# Mutating an antibody against a cyanobacterial aldolase

An aspartate on a helix of ketohydroxyglutarate aldolase from Cyanobacteriota faces the backbone of an antibody loop. Beside it, a strand and a short charged stretch complete the site for this antibody Fv.

Target sequence: MSKVNLSISVDENHMNKILEVADNLHSAGMNVQQVLDKLGILTGSCDLDKVETLSRVEGVSHVELSREYQLEPPESDIQ

Starting design: VH: QITLKESGPTLVKPTQTLTLTCTFSGFSVNTSGVRNSWIRQPPGKALEWLALILAGGAKVNNPSLKSRLTVTKDTSKNQVVLTMTNMDPVDTATYYCARYEEGIGFDYWGQGTLVTVSS VL: DIQMTQSPSSLSTSVGDRVTITCRASQGIIIDLAWYQQKPGKAPKLLIYEASTLASGVASRFSGSGSGTDFTFTISSLQPEDVATYFCQQGFNNSYTFGQGTKLEIK

Predicted starting complex, target first:
Amino acid sequence: MSKVNLSISVDENHMNKILEVADNLHSAGMNVQQVLDKLGILTGSCDLDKVETLSRVEGVSHVELSREYQLEPPESDIQ
Amino acid sequence: QITLKESGPTLVKPTQTLTLTCTFSGFSVNTSGVRNSWIRQPPGKALEWLALILAGGAKVNNPSLKSRLTVTKDTSKNQVVLTMTNMDPVDTATYYCARYEEGIGFDYWGQGTLVTVSS
Amino acid sequence: DIQMTQSPSSLSTSVGDRVTITCRASQGIIIDLAWYQQKPGKAPKLLIYEASTLASGVASRFSGSGSGTDFTFTISSLQPEDVATYFCQQGFNNSYTFGQGTKLEIK
């Protein structure tokens, strides 16, 4: 399974509920690495086949895969 | 009344794995809006945050130590457990469990437990 | 990672004096800064959060100010029970970096 790094943006109505969003993302398969509650951003990793499921979690406004790792050593390998 | 209490060994040899347990009273380990955390303080030095776990089981580790740390939650015992591998004398510190309350900070702390790592 | 630098590292002053301690972040943290008091052998006690908000049950002689990178902690009139180490903590990201502390003593 391939692992990817991602950033999750939380919508305005869930900014004060970011820990609940983080727990729901965890349950949907995300390994949460950072909770930036002042920015409304959660970062972490997941299996590639979980990205669509994560995008549908309540409170998620945007999911961005890490584009920067293409210029640095690969973050995750095929597993 | 909310209390946190650390338990575990006080003496560990280099390379061994440390396991510490935080037992909560007066609130559930599954309480929303808190980050149940581990923090350490080497003698005479600054506090260093280690890890946290959320009510739903999401966890975050200090990236400088992330390969050495595992944090887990035991709902039936109302506990959070820290495991830290490959202990070294520089890891000698007082280890605290603490509750970070959303919008506030680390407002509840355990008494701390001194863990000495020596050969 | 965000480094927190406190000044001074120690301070000796008299009961009734005004005490000022500063904390500087290596990058902007908005107002996500807390101040703690720690007495020897004890766990820290939260005094101030979000730079200037007094925690519940904390005496009004304690105050905080600042935003961005520069923060100040003040005791308006030092009391004997205020002898402790004081330190700041940023909460802007999950690394929760702490200042090295300021040891406060009475002359």
């Amino acid at each position: 399974m391939s692992k990817v790094n991602l950033s999750i943006s939380v919508d305005e109505n869930h900014m004060n509920k970011i820990l609940e969003v983080a727990d729901n993302l965890h349950s949907a398969g995300m390994n949460v690495q950072q909770v930036l509650d002042k920015l409304g951003i959660l970062t972490g990793s997941c299996d590639l086949d979980k990205v669509e499921t994560l995008s549908r979690v309540e409170g998620v406004s945007h999911v961005e895969l890490s584009r920067e790792y293409q210029l640095e050593p690969p973050e995750s390998d095929i597993q | 009344q909310i209390t946190l209490k650390e338990s575990g060994p006080t003496l560990v040899k280099p390379t061994q794995t440390l396991t510490l347990t935080c037992t909560f009273s007066g609130f559930s380990v599954n309480t929303s809006g808190v980050r149940n955390s581990w923090i350490r303080q080497p003698p005479g030095k600054a506090l260093e945050w280690l890890a946290l776990i959320l009510a739903g089981g999401a966890k975050v580790n200090n990236p400088s130590l992330k390969s050495r740390l595992t944090v887990t939650k035991d709902t039936s015992k109302n506990q959070v457990v820290l495991t830290m591998t490959n202990m070294d004398p520089v890891d000698t510190a007082t280890y605290y469990c603490a509750r970070y309350e959303e919008g506030i900070g680390f407002d509840y702390w355990g008494q701390g437990t001194l863990v000495t790592v020596s050969s | 990672d965000i480094q927190m630098t406190q000044s001074p590292s120690s301070l000796s002053t008299s009961v009734g004096d005004r005490v000022t301690i500063t904390c500087r972040a290596s990058q902007g943290i908005i107002i996500d800064l807390a101040w703690y008091q720690q007495k020897p052998g004890k766990a820290p006690k939260l005094l101030i959060y979000e730079a200037s908000t007094l925690a519940s049950g904390v005496a009004s002689r304690f105050s905080g100010s600042g935003s961005g990178t520069d923060f100040t902690f003040t005791i308006s009139s030092l009391q004997p029970e205020d002898v402790a180490t004081y330190f700041c903590q940023q909460g802007f990201n999950n690394s929760y970096t702490f200042g090295q502390g300021t040891k406060l003593e009475i002359k």

All structures and changes in binding here come from computation, not experiment. HC and LC mark the binder's heavy and light chain residues, numbered sequentially along each chain.

At the start, CDR-H2 lies against that aspartate, target D23, and nearby H26. CDR-L3 meets the target strand from Q33 to V35. HC R35 forms a salt bridge with target D37, as LC E50 does with target K38.

## 1. HC R35Y and LC N94T

Q: What do HC R35Y and LC N94T do together?

A: The pair is predicted to be neutral, so the start remains the best design so far. HC R35 rests on target L19 besides pairing with D37, while LC N94 hydrogen-bonds to the backbone of target Q33 and V35. Tyrosine cannot form a salt bridge, but the mutant's placement is too uncertain to describe.

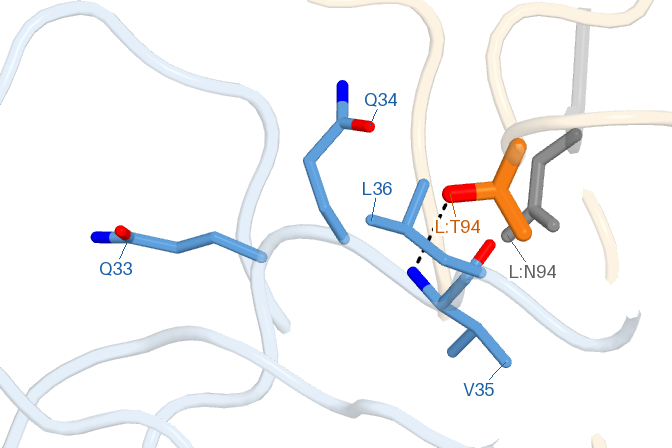
LC N94T near target Q33 to L36, with the old side chain gray, the new one orange and target residues blue. Each close-up shows one of several predicted models, with close polar atoms joined by dashes; some don't hold up in repeat predictions, and the text doesn't count them.

## 2. HC G56M and HC V60L

Q: How does CDR-H2 respond to HC G56M and V60L?

A: This mutant is less likely to bind, by the model. The HC G56 backbone bonds to target D23, and HC V60 lies against target V32 and Q33. No reliable pose emerges afterward, so crowding by methionine is only a possibility.

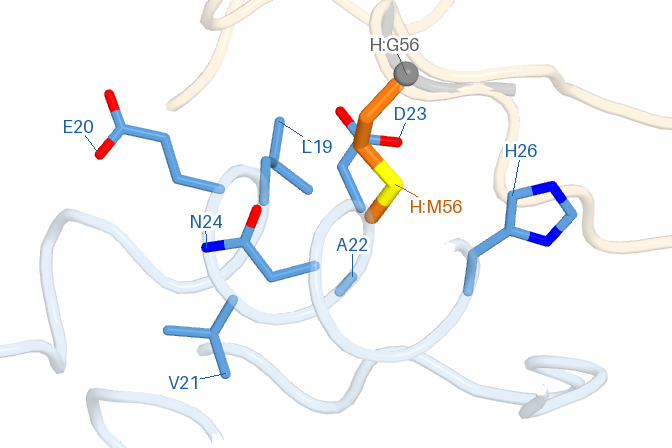
HC G56M, overlaid on the earlier pose, near target L19, D23 and H26.

## 3. HC G57K and LC F92L

Q: What about HC G57K with LC F92L?

A: The combination is predicted to be deleterious. Beforehand, the HC G57 backbone bonds to target H26, and LC F92 covers target K38 and L39. Lysine restricts the backbone and leucine offers less surface, but without a dependable structure neither can be blamed.

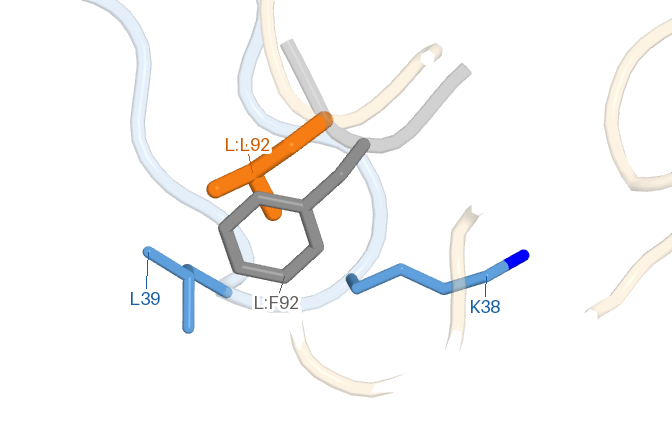
LC F92L beside target K38 and L39.

## 4. HC L54N and HC G56L

Q: How do HC L54N and G56L fare?

A: By the score, this mutant is inferior, and its pose is unresolved. HC L54 normally presses against target L19 and D23. Polar asparagine may suit that leucine poorly, and a side chain at HC 56 may disturb the backbone bond to target D23.

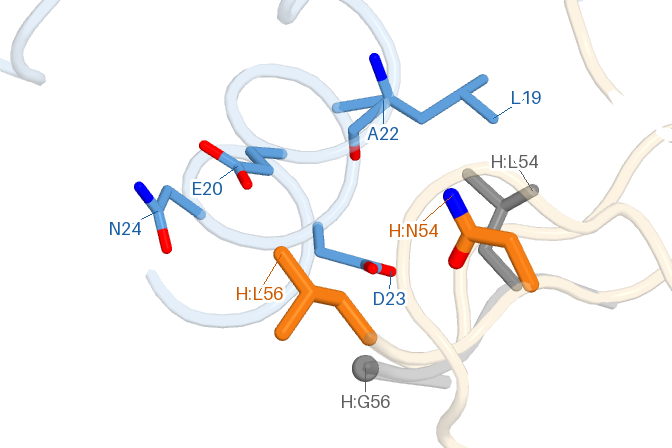
HC L54N and G56L, overlaid on the earlier pose, near target L19 and D23.

## 5. HC R35K and HC G57P

Q: What follows from HC R35K and G57P?

A: They are predicted to be harmful. Lysine keeps the charge facing target D37 but has less reach, while proline constrains the backbone that bonds to target H26. Either could matter, though the model cannot place this mutant with confidence.

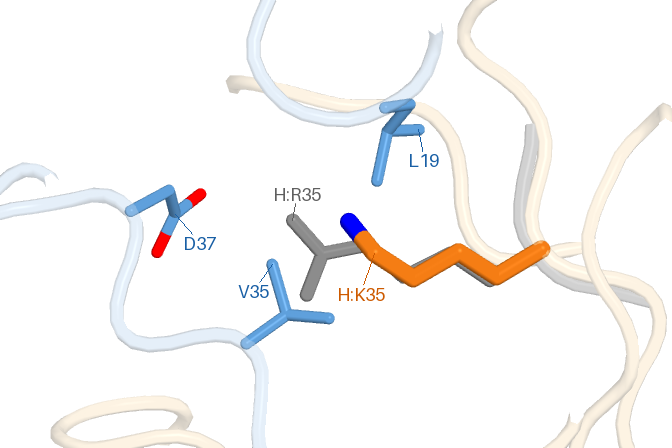
HC R35K, overlaid on the earlier pose, near target L19, V35 and D37.

## 6. LC N94T

Q: What does LC N94T do alone?

A: It makes the antibody far more likely to bind, by the model, and is carried forward. Asparagine's bonds to the strand backbone give way to bonds with target Q34 from threonine's backbone and side chain. Packing on target Q34 and V35 persists, although LC F92 loses target K38. A compact, branched hydroxyl side chain seems to fit this strand. By comparison, HC R35Y appears to cancel the gain in mutant 1.

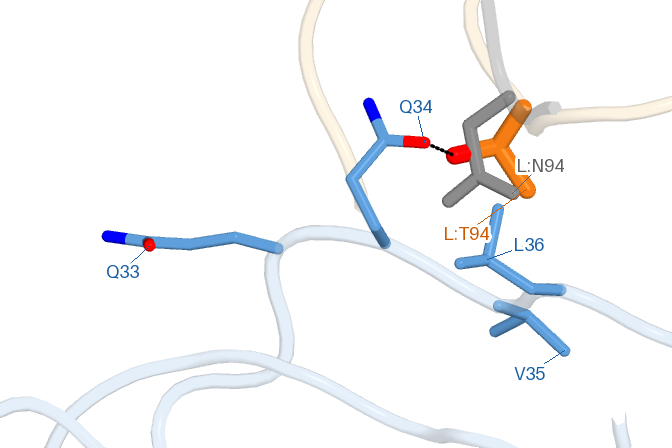
LC N94T beside target Q33, Q34, V35 and L36.

## 7. HC A55V and LC S95A

Q: What happens on adding HC A55V and LC S95A?

A: The result is inferior by the score to the best design so far. HC 55 only grazes target D23 either way, but LC S95A removes a hydrogen bond to target Q34, a plausible cost. LC T94 also loses its packing on target V35, while LC N93 gains target L36.

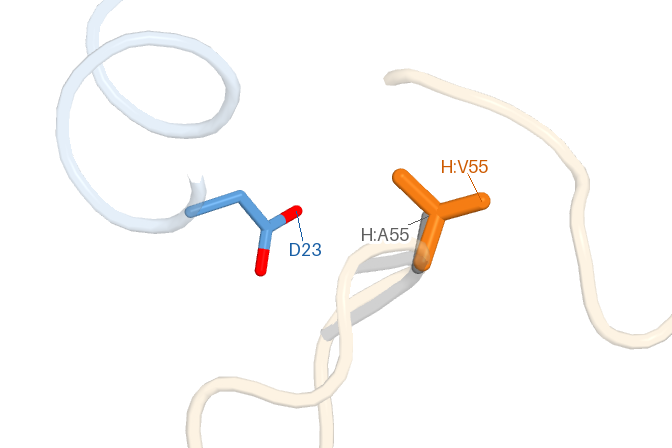
HC A55V near target D23.

## 8. HC A55T and HC K59Q

Q: Do HC A55T and K59Q make a difference?

A: Together they are predicted to be deleterious. Before and after, these positions merely brush target D23 and V32, respectively. HC S32 loses its hydrogen bond to target E20, but the mutated residues' own contacts offer no explanation.

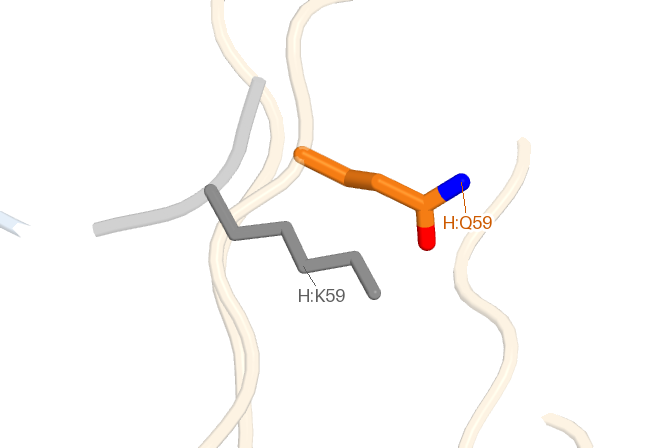
HC K59Q, with no target residue close enough to draw.

## 9. HC A58Q

Q: How does the longer, polar side chain of HC A58Q fare?

A: It is predicted to be harmful. Glutamine keeps the backbone bond to target D23 and adds bonds to target H26 and the V32 backbone. However, it gives up alanine's packing on target D23 and leans on target V32, which HC V60 stops touching. The added bonds apparently do not repay the altered packing.

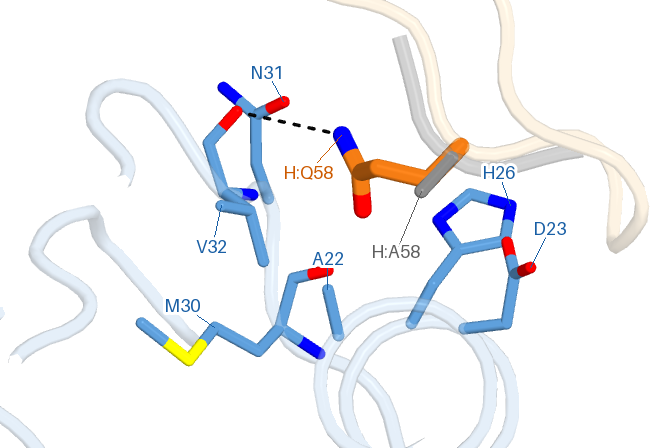
HC A58Q among target D23, H26 and V32.

## 10. HC G57K

Q: What is the effect of HC G57K by itself?

A: Binding becomes less likely, by the model. The backbone here bonds to target D23 in both the best design so far and the mutant, and LC T94 gains a bond to the target V35 backbone. Contacts do not explain the decline; perhaps the loop needs glycine's flexibility.

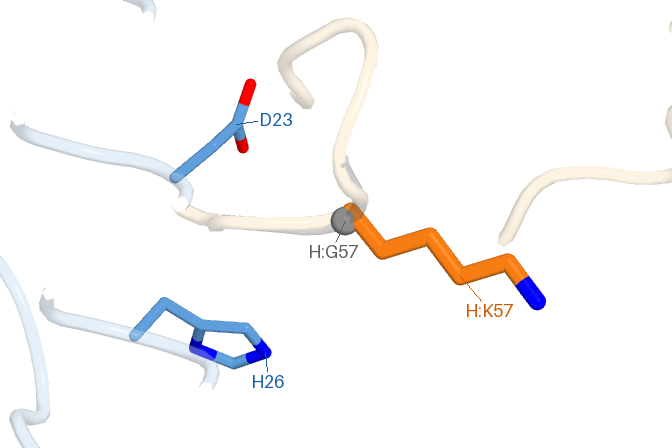
HC G57K near target D23 and H26.

## 11. HC A58L

Q: And the larger, nonpolar side chain of HC A58L?

A: The mutant is inferior by the score. Leucine retains the contacts with target D23 and reaches A22 and V32, but leaves H26, and the antibody sits differently. Taken with glutamine, this suggests little room beyond alanine's methyl group.

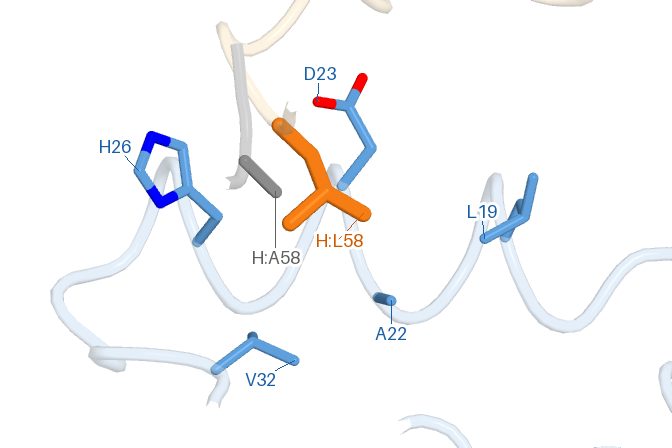
HC A58L among target A22, D23, H26 and V32.

## 12. HC E102A and LC N93F

Q: What comes of HC E102A with LC N93F?

A: They are predicted to be harmless, without gain, and are not kept. Alanine in CDR-H3 removes a negative charge near target D37 but sacrifices packing on target L19. LC 93 skims the strand either way. Elsewhere, HC S32 loses target E20, LC I30 loses target K38, and LC T94 trades packing on target V35 for a bond to its backbone. Gains and losses may cancel.

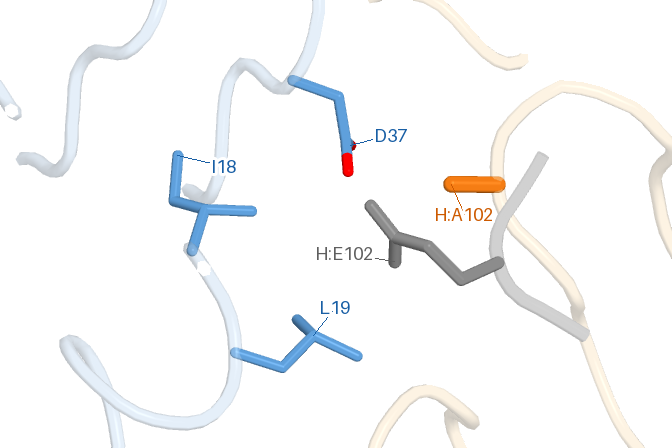
HC E102A near target I18, L19 and D37.

## 13. HC V60I and LC I31D

Q: How do HC V60I and LC I31D compare?

A: The pair is predicted to be beneficial, and both mutations are kept. LC I31 has no stable target contact, whereas aspartate forms a salt bridge with target K38. HC I60 lies on target V32 and Q33 like valine, and LC T94 swaps packing on target V35 for a bond to its backbone. The salt bridge is a plausible cause, though neither mutation is tested alone.

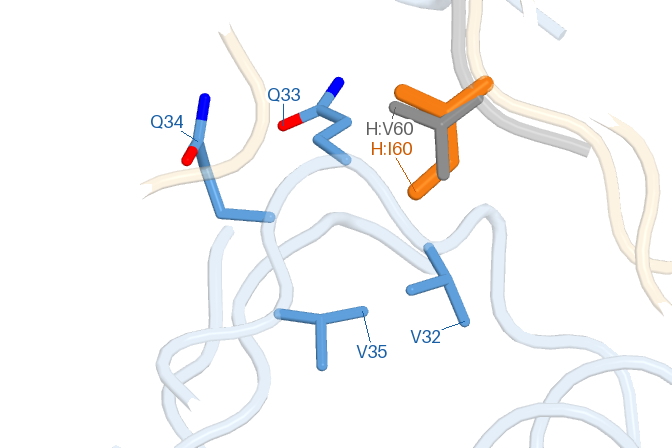
HC V60I beside target V32 to V35.

## 14. HC S32D and HC E102G

Q: What results from HC S32D and E102G?

A: This mutant is superior by the score and becomes the best design so far. At HC 32, a hydrogen bond to target E20 turns into a seemingly unfavorable meeting of like charges. Glycine at HC 102 gives up target L19 but removes the acid near target D37. That relief may help, but alanine offers it too in neutral mutant 12, so flexibility or the accompanying mutations may matter.

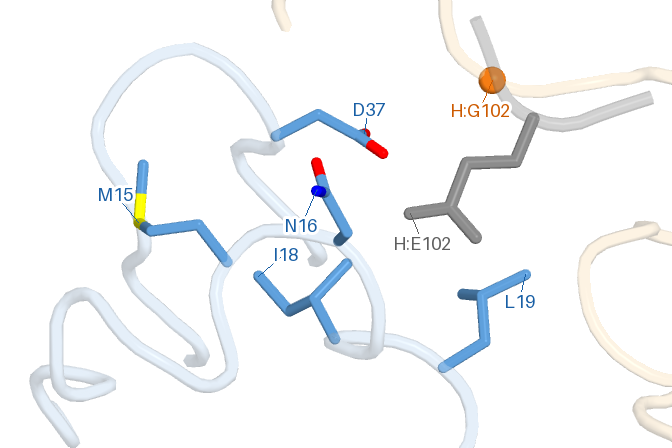
HC E102G near target I18, L19 and D37.

## 15. HC A58T and LC T94L

Q: Where do HC A58T and LC T94L lead?

A: They are predicted to be strongly deleterious. LC L94 still contacts target Q34 and V35 but has no hydroxyl for the V35 backbone. HC T58 adds a side-chain bond to target D23 while shifting its packing from D23 to V32, and HC G57 loses its bond to target D23. Both mutations may contribute.

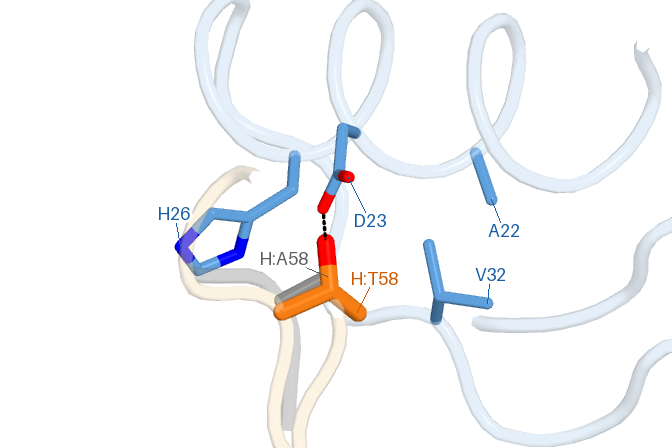
HC A58T among target A22, D23, H26 and V32.

## 16. HC G56Y

Q: What does the aromatic ring of HC G56Y do?

A: By the model, the mutant is far less likely to bind. Glycine's backbone bonds to target D23, while tyrosine yields no trustworthy pose. As with methionine and leucine here, bulk probably keeps the loop from approaching the helix.

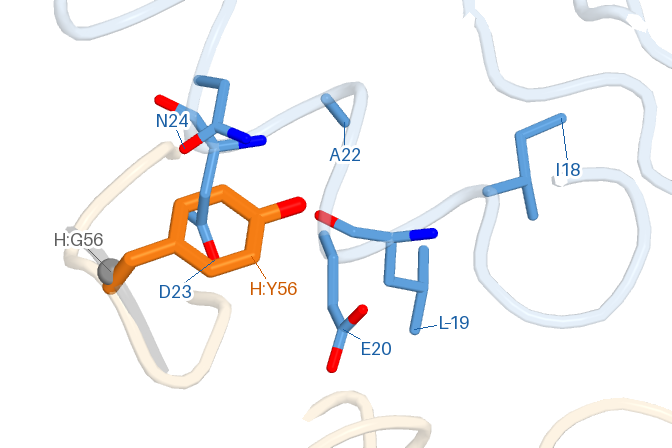
HC G56Y, overlaid on the earlier pose, near target L19, E20 and D23.

## The overall best design

The best design is mutant 14, carrying HC S32D, V60I and E102G with LC I31D and N94T. By the model, it is far more likely to bind than the start, and its interface is predicted with confidence.

Final sequence: VH: QITLKESGPTLVKPTQTLTLTCTFSGFSVNTDGVRNSWIRQPPGKALEWLALILAGGAKINNPSLKSRLTVTKDTSKNQVVLTMTNMDPVDTATYYCARYEGGIGFDYWGQGTLVTVSS VL: DIQMTQSPSSLSTSVGDRVTITCRASQGIIDDLAWYQQKPGKAPKLLIYEASTLASGVASRFSGSGSGTDFTFTISSLQPEDVATYFCQQGFNTSYTFGQGTKLEIK

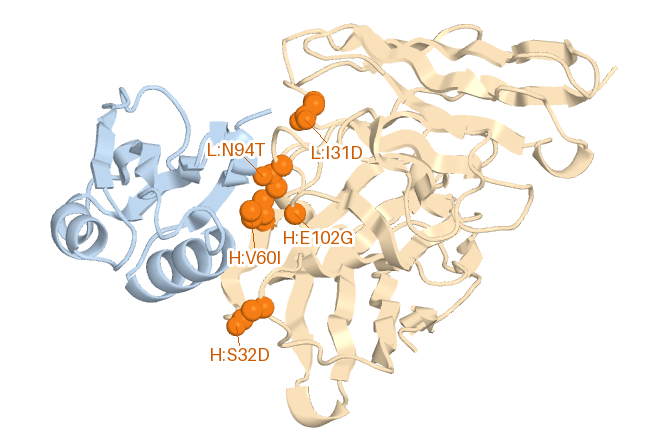
The whole final complex, with the target pale blue, the binder pale orange and side chains that differ from the start as orange spheres.

## What this target wants

At target D23 and H26, the predictions favor small residues that bond through their backbone: HC G56, G57 and A58. Along the target strand they favor threonine at LC 94, the clearest single gain, accompanied by a hydroxyl at LC 95 and a branched nonpolar residue at HC 60.

The favored design also surrounds target K38 with acids, including LC D31 and E50, and the ring of LC F92. It covers target L19 with HC L54 and R35, and offers target D37 that arginine with no acid at HC 102. These preferences are less certain because they rest on paired mutations.

The predictions argue against enlarging HC 56 to 58, even when that adds contacts, and more tentatively against removing the hydroxyls at LC 94 and 95.